The surface this nanobody covers on its target, a bacterial DUF4276 family protein, is mostly helical. One helical stretch offers several glutamates, a phenylalanine and an arginine, while another adds a largely polar patch. All structures and binding effects here are computed, and would need testing in the lab.

Target sequence: MKDLVILVADKNMEYAVKGILSRPQALSIREISFNIFIHSYHDPGCLNEGHYFLQSALNQYRHALILFDREGCGREGLTRQELEELVEANLFRSGWQQAAAIVLEPELEIWVWSDSPQVAETLGWKNKQQDLKSWLIKKGFLQEGELKPSRPKESIEAVLKQVRKPRSSMLYRRLAEKVSFGRCTDEAFNKFKSTLQNWFSK

Starting nanobody, numbered sequentially rather than by an antibody scheme: QVQLVETGGGLVQPGGSLRLSCTASGFSLSKYSMTWYRQAPGKQRELVAVIYGAIPETNYTDSVRGRFTISRDNTKNMVYLQMNSLKPEDTAVYYCNVPHSPSWGQGTQVTVSS

Structure prediction before any mutation:
């Protein structure tokens, strides 16, 4: 029996989660066995059908986790916490005893932005007169004193356009492998980290 | 800073009852889901019960359903776990947790033994 089954909304999310889970010591957890699946209807599928999708995995995995973006899920009038609780309640009702839902707000890219110098390197920001943070401020993606852009996906896209690189799922994995977990203040990420630590303590 | 303190554990005979308390400081519990976890010697920590903050629902692991009741008192900023019909298999350290709190408290020991 494997430790964890994860349902995500798309390939970028799958790769980001793979990158985060590649560093169990940084999460203060043991090594775990896991599989990641993508729902074919993306965020709405995770929200409305995730518990149906995972029902076939009930006796193969001890823990279940569903991740999706609040933006685009089809019920954006609900808060992140309301959405998570509804999905979790459905998972428990379908027979899971160790399950959680993580709803990203605004979107996945908030997790992969950090003040680490490795973010700039991974995005390909090099041989520039202006450092990445200053450039983001000048372009209006980041305010002075902020740690992360308020529009994190648009900010990544703008940087990649500037350096003439495509936005790929592998980029998300590489960013996630570099991000500092201890400095993140995002509530969804803190729930993700805390859930894994409670389940998989060393 | 979030601080949670568990109390109310002890030694009890099979079939007995205990009420665990979780006291929160540094934040208000009224808007958050709260969970009880337990860890028996040599076993992994497992979720026992959850009370949701935004929806009016509770959930339990199958081994405690019908015997344990999770509840909250927002005026005292406390969450409770009422444990009835206790079995030797319920012997563990019990921990309360909020999703955004990564800390492990010391927990409260529950021992069910004849």

At the start, the binder's CDR1 and CDR2 loops surround target Glu85, hydrogen bonding to it through Ser33 and the backbone of residues 53 to 55. CDR3 reaches target Lys191, Ser194 and Asn198, and the framework meets target Phe92, Gln97 and Gln98. Each candidate is built from, and compared with, the best design so far: the incumbent.

## Candidate 1: p.Tyr52Gln/p.Asn97Ile

In CDR2, Tyr52 rests against target Glu85 and Glu88, while Asn97 in CDR3 hydrogen bonds to target Asn198. Predicted affinity is about unchanged, so the incumbent stays.

Gln52 still lies against target Glu85 and bonds to its backbone, whereas Ile97 only grazes target Asn198. New contacts, including some from binder Tyr37, Leu47 and Ile55, may offset the losses.

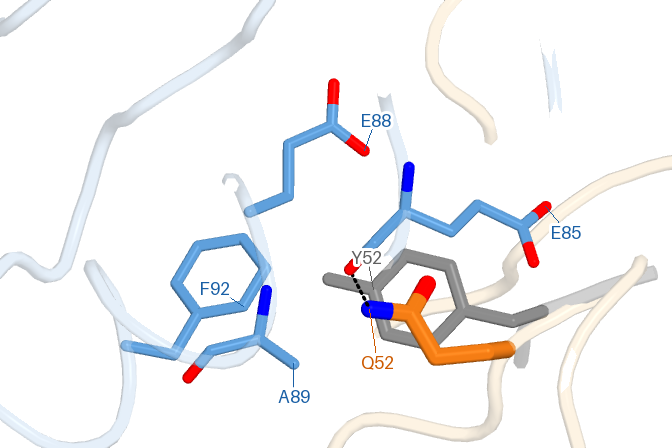
The p.Tyr52Gln substitution, with the old side chain gray, the new one orange, and target Glu85, Glu88, Ala89 and Phe92 blue. Dashes in these pictures mark polar contacts in a single prediction; only those that persist from model to model count as bonds in the text.

## Candidate 2: p.Tyr32Arg/p.Ile55Lys

Tyr32 in CDR1 hardly reaches the target, but Ile55 in CDR2 lies against target Glu85 and Leu86. Predicted affinity falls sharply.

No reliable binding arrangement emerges, so there are no new contacts to inspect. Lysine may be a poor replacement for a branched hydrophobic group beside leucine, even with acids nearby.

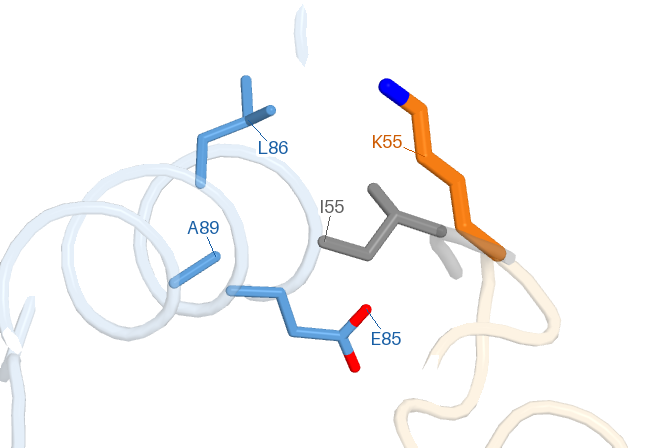
The p.Ile55Lys substitution, overlaid on the incumbent's pose beside target Glu85, Leu86 and Ala89.

## Candidate 3: p.Tyr52Lys/p.Pro99Tyr

Lysine replaces the ring lying on target Glu85 and Glu88, and tyrosine replaces a CDR3 proline that contacts target Lys191 and Ser194. The result is a large fall in predicted affinity.

The binder cannot be placed with confidence. Lost ring packing or a less constrained CDR3 could be responsible.

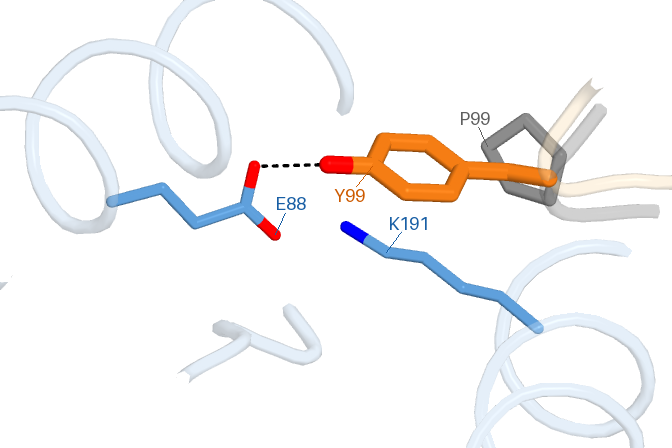
The p.Pro99Tyr substitution with target Glu88 and Lys191.

## Candidate 4: p.Tyr52Glu/p.Ser101Asn

Tyr52, beside the target's glutamates, now changes along with CDR3's Ser101, whose backbone bonds to target Ser194. Predicted affinity drops steeply.

The pose is uncertain. Repulsion between Glu52 and the acidic helix is plausible, though the change at 101 may also contribute.

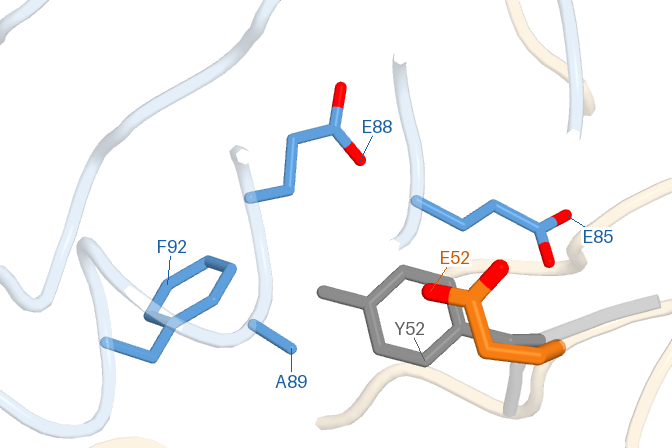
The p.Tyr52Glu substitution, overlaid on the incumbent's pose near target Glu85, Glu88, Ala89 and Phe92.

## Candidate 5: p.Ala54Arg/p.Pro102Asn

Ala54 in CDR2 nestles against target Gln81 and Glu82, and Pro102 in CDR3 skims target Ser194 and Gln197. With both replaced, predicted affinity falls a long way.

No dependable complex is modelled. Arginine may be too long for this spot despite its complementary charge, or CDR3 may need proline's stiffness.

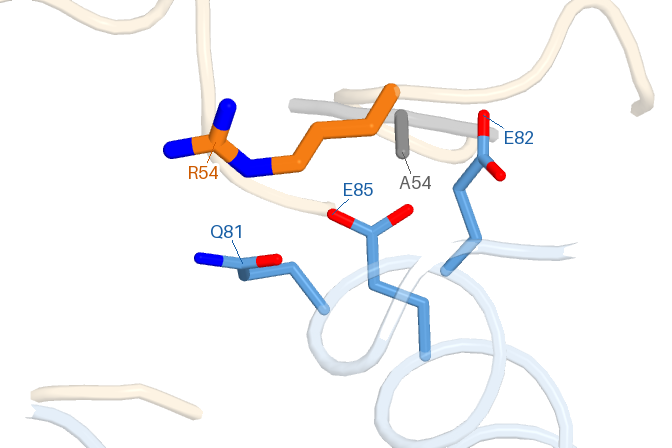
The p.Ala54Arg substitution beside target Gln81, Glu82 and Glu85.

## Candidate 6: p.Ser33Gln/p.Gly53Pro

Binder Ser33 and Gly53 both hydrogen bond to target Glu85, the glycine through its backbone. Predicted affinity falls.

The new contacts are unresolved, but chemistry suggests a cause: proline has no backbone NH to donate to a carboxylate, and glutamine may overshoot serine's short reach.

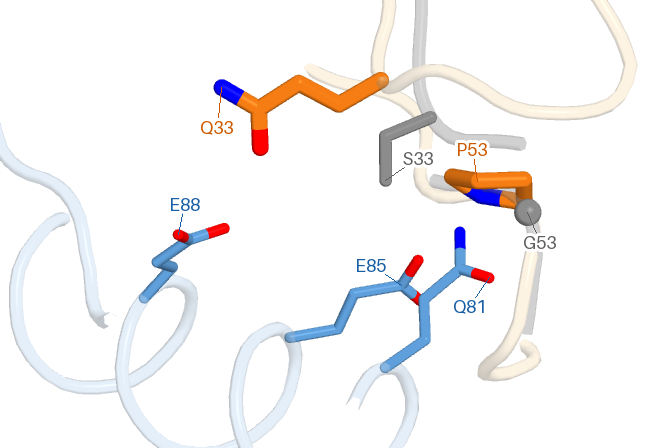
The p.Ser33Gln/p.Gly53Pro pair with target Gln81, Glu85 and Glu88.

## Candidate 7: p.Tyr32Asn/p.Ala54Val

Binder Tyr32 only brushes target Gln81 and Glu187, while Ala54 sits against target Gln81 and Glu82. Predicted affinity rises, and this candidate becomes the incumbent.

Val54 keeps alanine's contacts, including the backbone bond to target Glu85, and now packs against that glutamate too. Asn32 has no lasting partner. Elsewhere, binder His100 gains a bond to target Thr195, while binder Thr61 and Asn97 lose hydrogen bonds and Pro99 leaves target Lys191. A snugger fit at 54 may explain the gain, although neither substitution is tested alone.

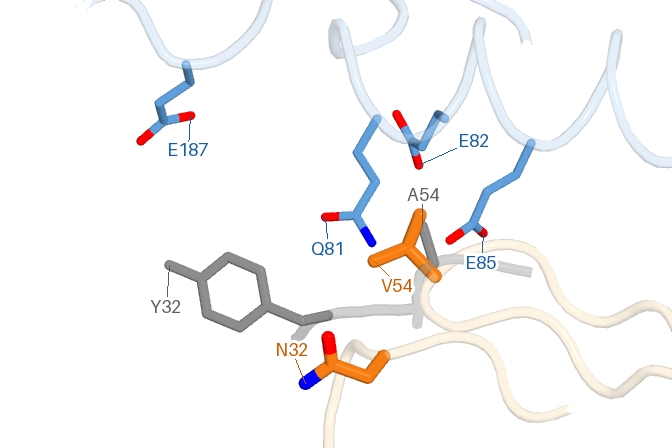
The p.Tyr32Asn/p.Ala54Val pair with target Gln81, Glu82, Glu85 and Glu187.

## Candidate 8: p.Ser33Phe/p.Pro102Val

In the new incumbent, Ser33 still bonds to target Glu85, and Pro102 lightly touches target Asn198. Predicted affinity falls heavily.

The binder finds no convincing position. Phenylalanine removes a hydroxyl and probably crowds the glutamate, though losing the proline could also matter.

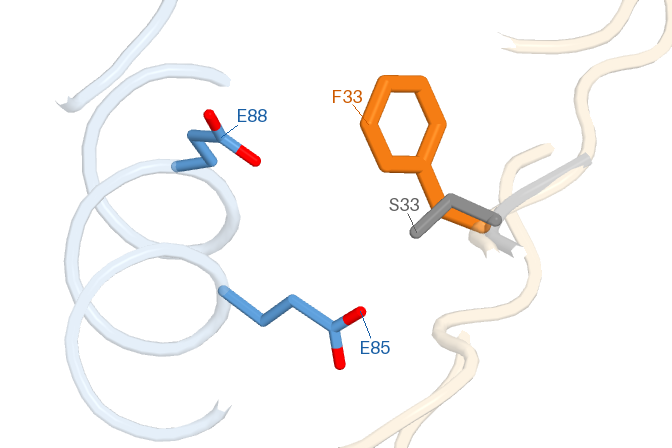
The p.Ser33Phe substitution, overlaid on the incumbent's pose near target Glu85 and Glu88.

## Candidate 9: p.Ser33Tyr/p.Val50Trp

Aromatic residues replace Ser33, a partner of target Glu85, and CDR2's Val50, which touches target Phe92. A steep fall in predicted affinity follows.

Without a trustworthy pose, crowding is only an inference, but two large rings may not fit where small side chains already meet the helix.

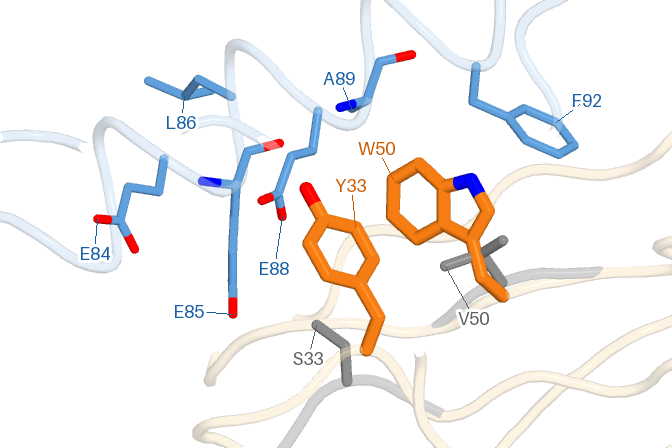
The p.Ser33Tyr/p.Val50Trp pair, overlaid on the incumbent's pose near target Glu85, Glu88 and Phe92.

## Candidate 10: p.Tyr52Asn/p.Asn59Lys

Binder Tyr52 now rests on target Glu85 and Ala89. Asn59, also in CDR2, touches target Phe92 and bonds to target Arg93 and the Ala89 backbone. Predicted affinity ends up far lower.

The binding geometry is unclear. Lys59 may be repelled by the arginine, and Asn52 may lack the reach of tyrosine or glutamine.

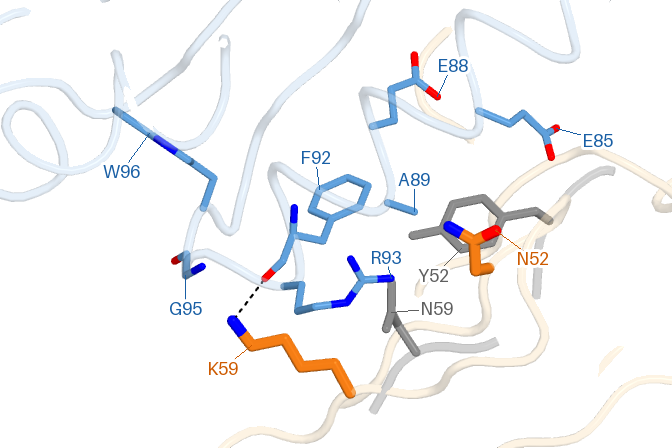
The p.Tyr52Asn/p.Asn59Lys pair with target Glu85, Ala89, Phe92 and Arg93.

## Candidate 11: p.Tyr52Arg/p.Glu57Leu

This CDR2 pair replaces the ring against target Glu85 and Ala89 and the glutamate that forms a salt bridge with target Arg93. Predicted affinity plunges.

No pose is credible enough to read. Leucine cannot keep the salt bridge, and arginine may not reproduce tyrosine's packing.

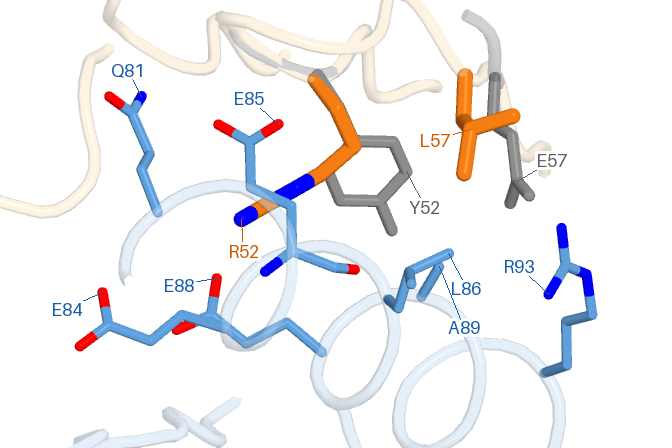
The p.Tyr52Arg/p.Glu57Leu pair, overlaid on the incumbent's pose near target Glu85, Ala89 and Arg93.

## Candidate 12: p.His100Tyr/p.Ser103Thr

In CDR3, His100 leans on target Lys191 and bonds to target Thr195, while Ser103 has no stable contact. Predicted affinity rises, and both substitutions are carried forward.

Tyr100 lies against those same two residues and adds a hydrogen bond to target Glu88. Thr103 remains unengaged, so the longer ring spanning both helical stretches is the likelier explanation, though an effect of threonine on loop shape cannot be excluded.

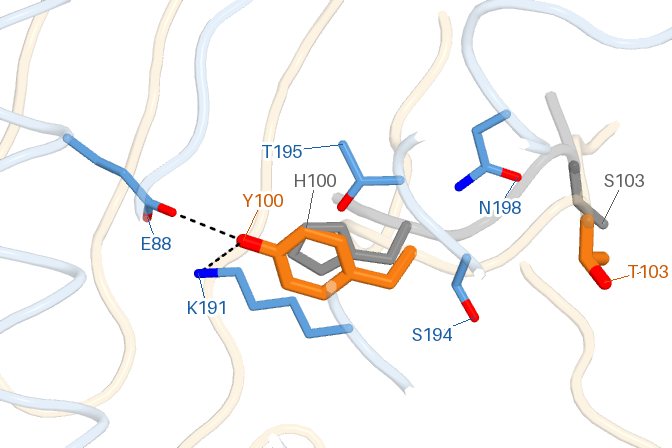
The p.His100Tyr/p.Ser103Thr pair with target Glu88, Lys191 and Thr195.

## Candidate 13: p.Asn59Ser/p.Pro99Asn

Binder Asn59 engages target Ala89, Phe92 and Arg93, whereas Pro99 by now has no persistent contact. The pair raises predicted affinity and gives a new incumbent.

Ser59 keeps only the contact with target Phe92, but Asn99 hydrogen bonds to target Glu88. Binder Pro102 and Trp104 also settle against target Gln97 and Asn198. A better seated CDR3 may outweigh the bonds lost at 59.

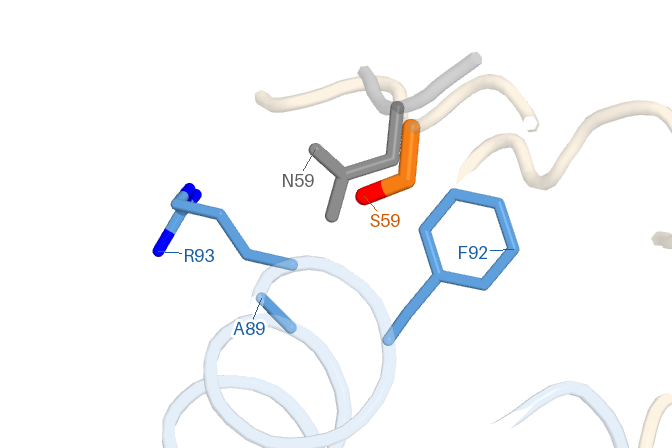
The p.Asn59Ser substitution beside target Ala89, Phe92 and Arg93.

## Candidate 14: p.Tyr100Asp/p.Pro102His

In this incumbent, Tyr100 rests on target Lys191, and Pro102 on target Ser194 and Gln197. Predicted affinity falls sharply.

Asp100 leaves the lysine and makes a backbone bond to target Asn198, while His102 retains only target Gln197. Framework residues Leu47 and Trp104 lose packing too, suggesting a disturbance that spreads beyond CDR3.

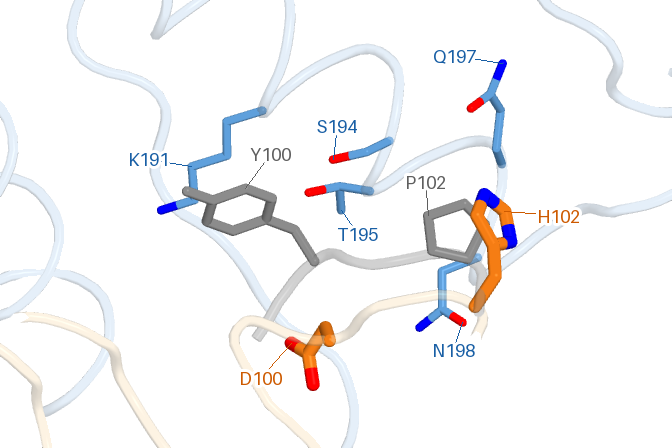
The p.Tyr100Asp/p.Pro102His pair with target Lys191, Ser194, Gln197 and Asn198.

## Candidate 15: p.Lys31Asn/p.Tyr100Ile

Lys31 in CDR1 bonds through its backbone to target Gln81, and Tyr100 contacts target Lys191. Predicted affinity holds roughly level, leaving the incumbent in place.

Asn31 preserves the backbone bond. Ile100 merely grazes target Ser194, but new hydrogen bonds from binder Leu47, Asn99 and Trp104 may compensate for the missing ring.

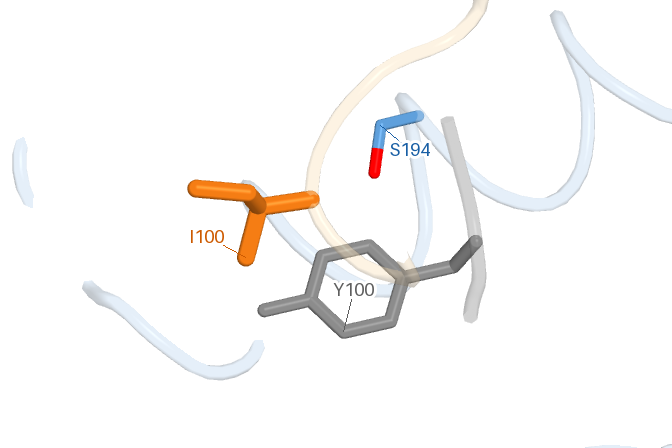
The p.Tyr100Ile substitution near target Ser194, with the incumbent overlaid on the new pose.

## Candidate 16: p.Ser33Thr/p.Gly53Leu

Binder Ser33 and Gly53, both bonded to target Glu85, become bulkier. Predicted affinity falls by a wide margin.

Both bonds survive, and Tyr100 even gains contact with target Glu88, although Lys31 loses its bond to target Gln81. These contacts do not readily explain so large a fall. Strain from replacing glycine is one possibility.

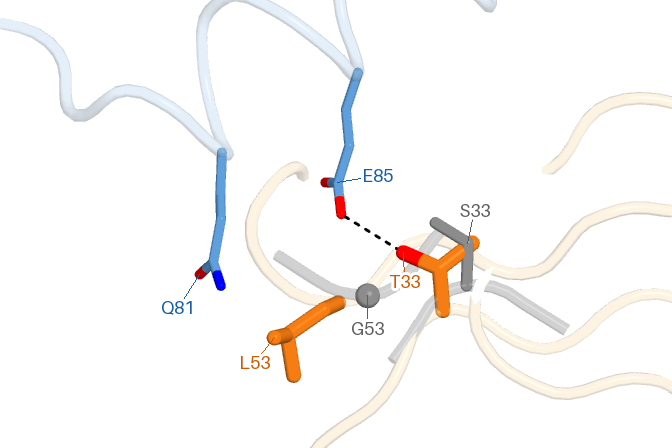
The p.Ser33Thr/p.Gly53Leu pair beside target Gln81 and Glu85.

## Candidate 17: p.Glu57Trp/p.Tyr100Gly

Binder Glu57 pairs with target Arg93, and Tyr100 lies on target Lys191. Predicted affinity declines, so the incumbent stands.

Trp57 trades the salt bridge for packing against target Leu86 and Ala89, and Gly100 makes a backbone bond to target Ser194. These gains probably fail to repay the lost charge pair and a more flexible CDR3.

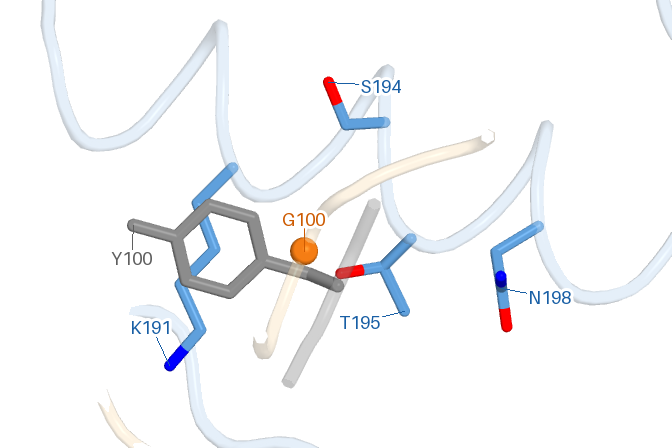
The p.Tyr100Gly substitution with target Lys191, Ser194, Thr195 and Asn198.

## What this target wants

The best design is candidate 13, carrying p.Tyr32Asn/p.Ala54Val/p.Asn59Ser/p.Pro99Asn/p.His100Tyr/p.Ser103Thr. Its predicted affinity is far above the starting nanobody's, and its interface is modelled with confidence.

Final sequence: QVQLVETGGGLVQPGGSLRLSCTASGFSLSKNSMTWYRQAPGKQRELVAVIYGVIPETSYTDSVRGRFTISRDNTKNMVYLQMNSLKPEDTAVYYCNVNYSPTWGQGTQVTVSS

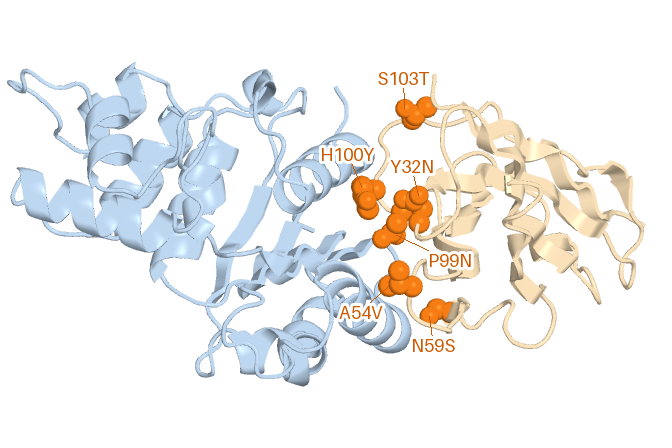
The whole final complex, with the target pale blue, the binder pale orange and the side chains that differ from the start as orange spheres.

The predictions favor a close fit around target Glu85, built from binder Ser33 and the backbone of Gly53, Val54 and Ile55. That means small residues at 33 and 53 and modest branched hydrophobic groups at 54 and 55. Tyrosine suits position 52, with glutamine tolerated in one pairing. Farther along, binder Glu57 supplies the negative charge for target Arg93, while binder Leu47 and a small Ser59 cover target Phe92.

In CDR3, the favored combination is a polar Asn99 bonding to target Glu88, a substantial uncharged residue at 100, and Pro102 against target Ser194 and Gln197, with framework Trp104 on target Asn198.

The predictions argue against enlarging binder residues 33 or 53, placing charges at 52, 54 or 55, and giving up Glu57 or Pro102. Because every substitution comes paired with another, these are patterns rather than isolated effects. Even so, every candidate that adds lysine or arginine has much lower predicted affinity, suggesting that this acidic helix rewards shape and well-placed hydrogen bonds more than extra positive charge.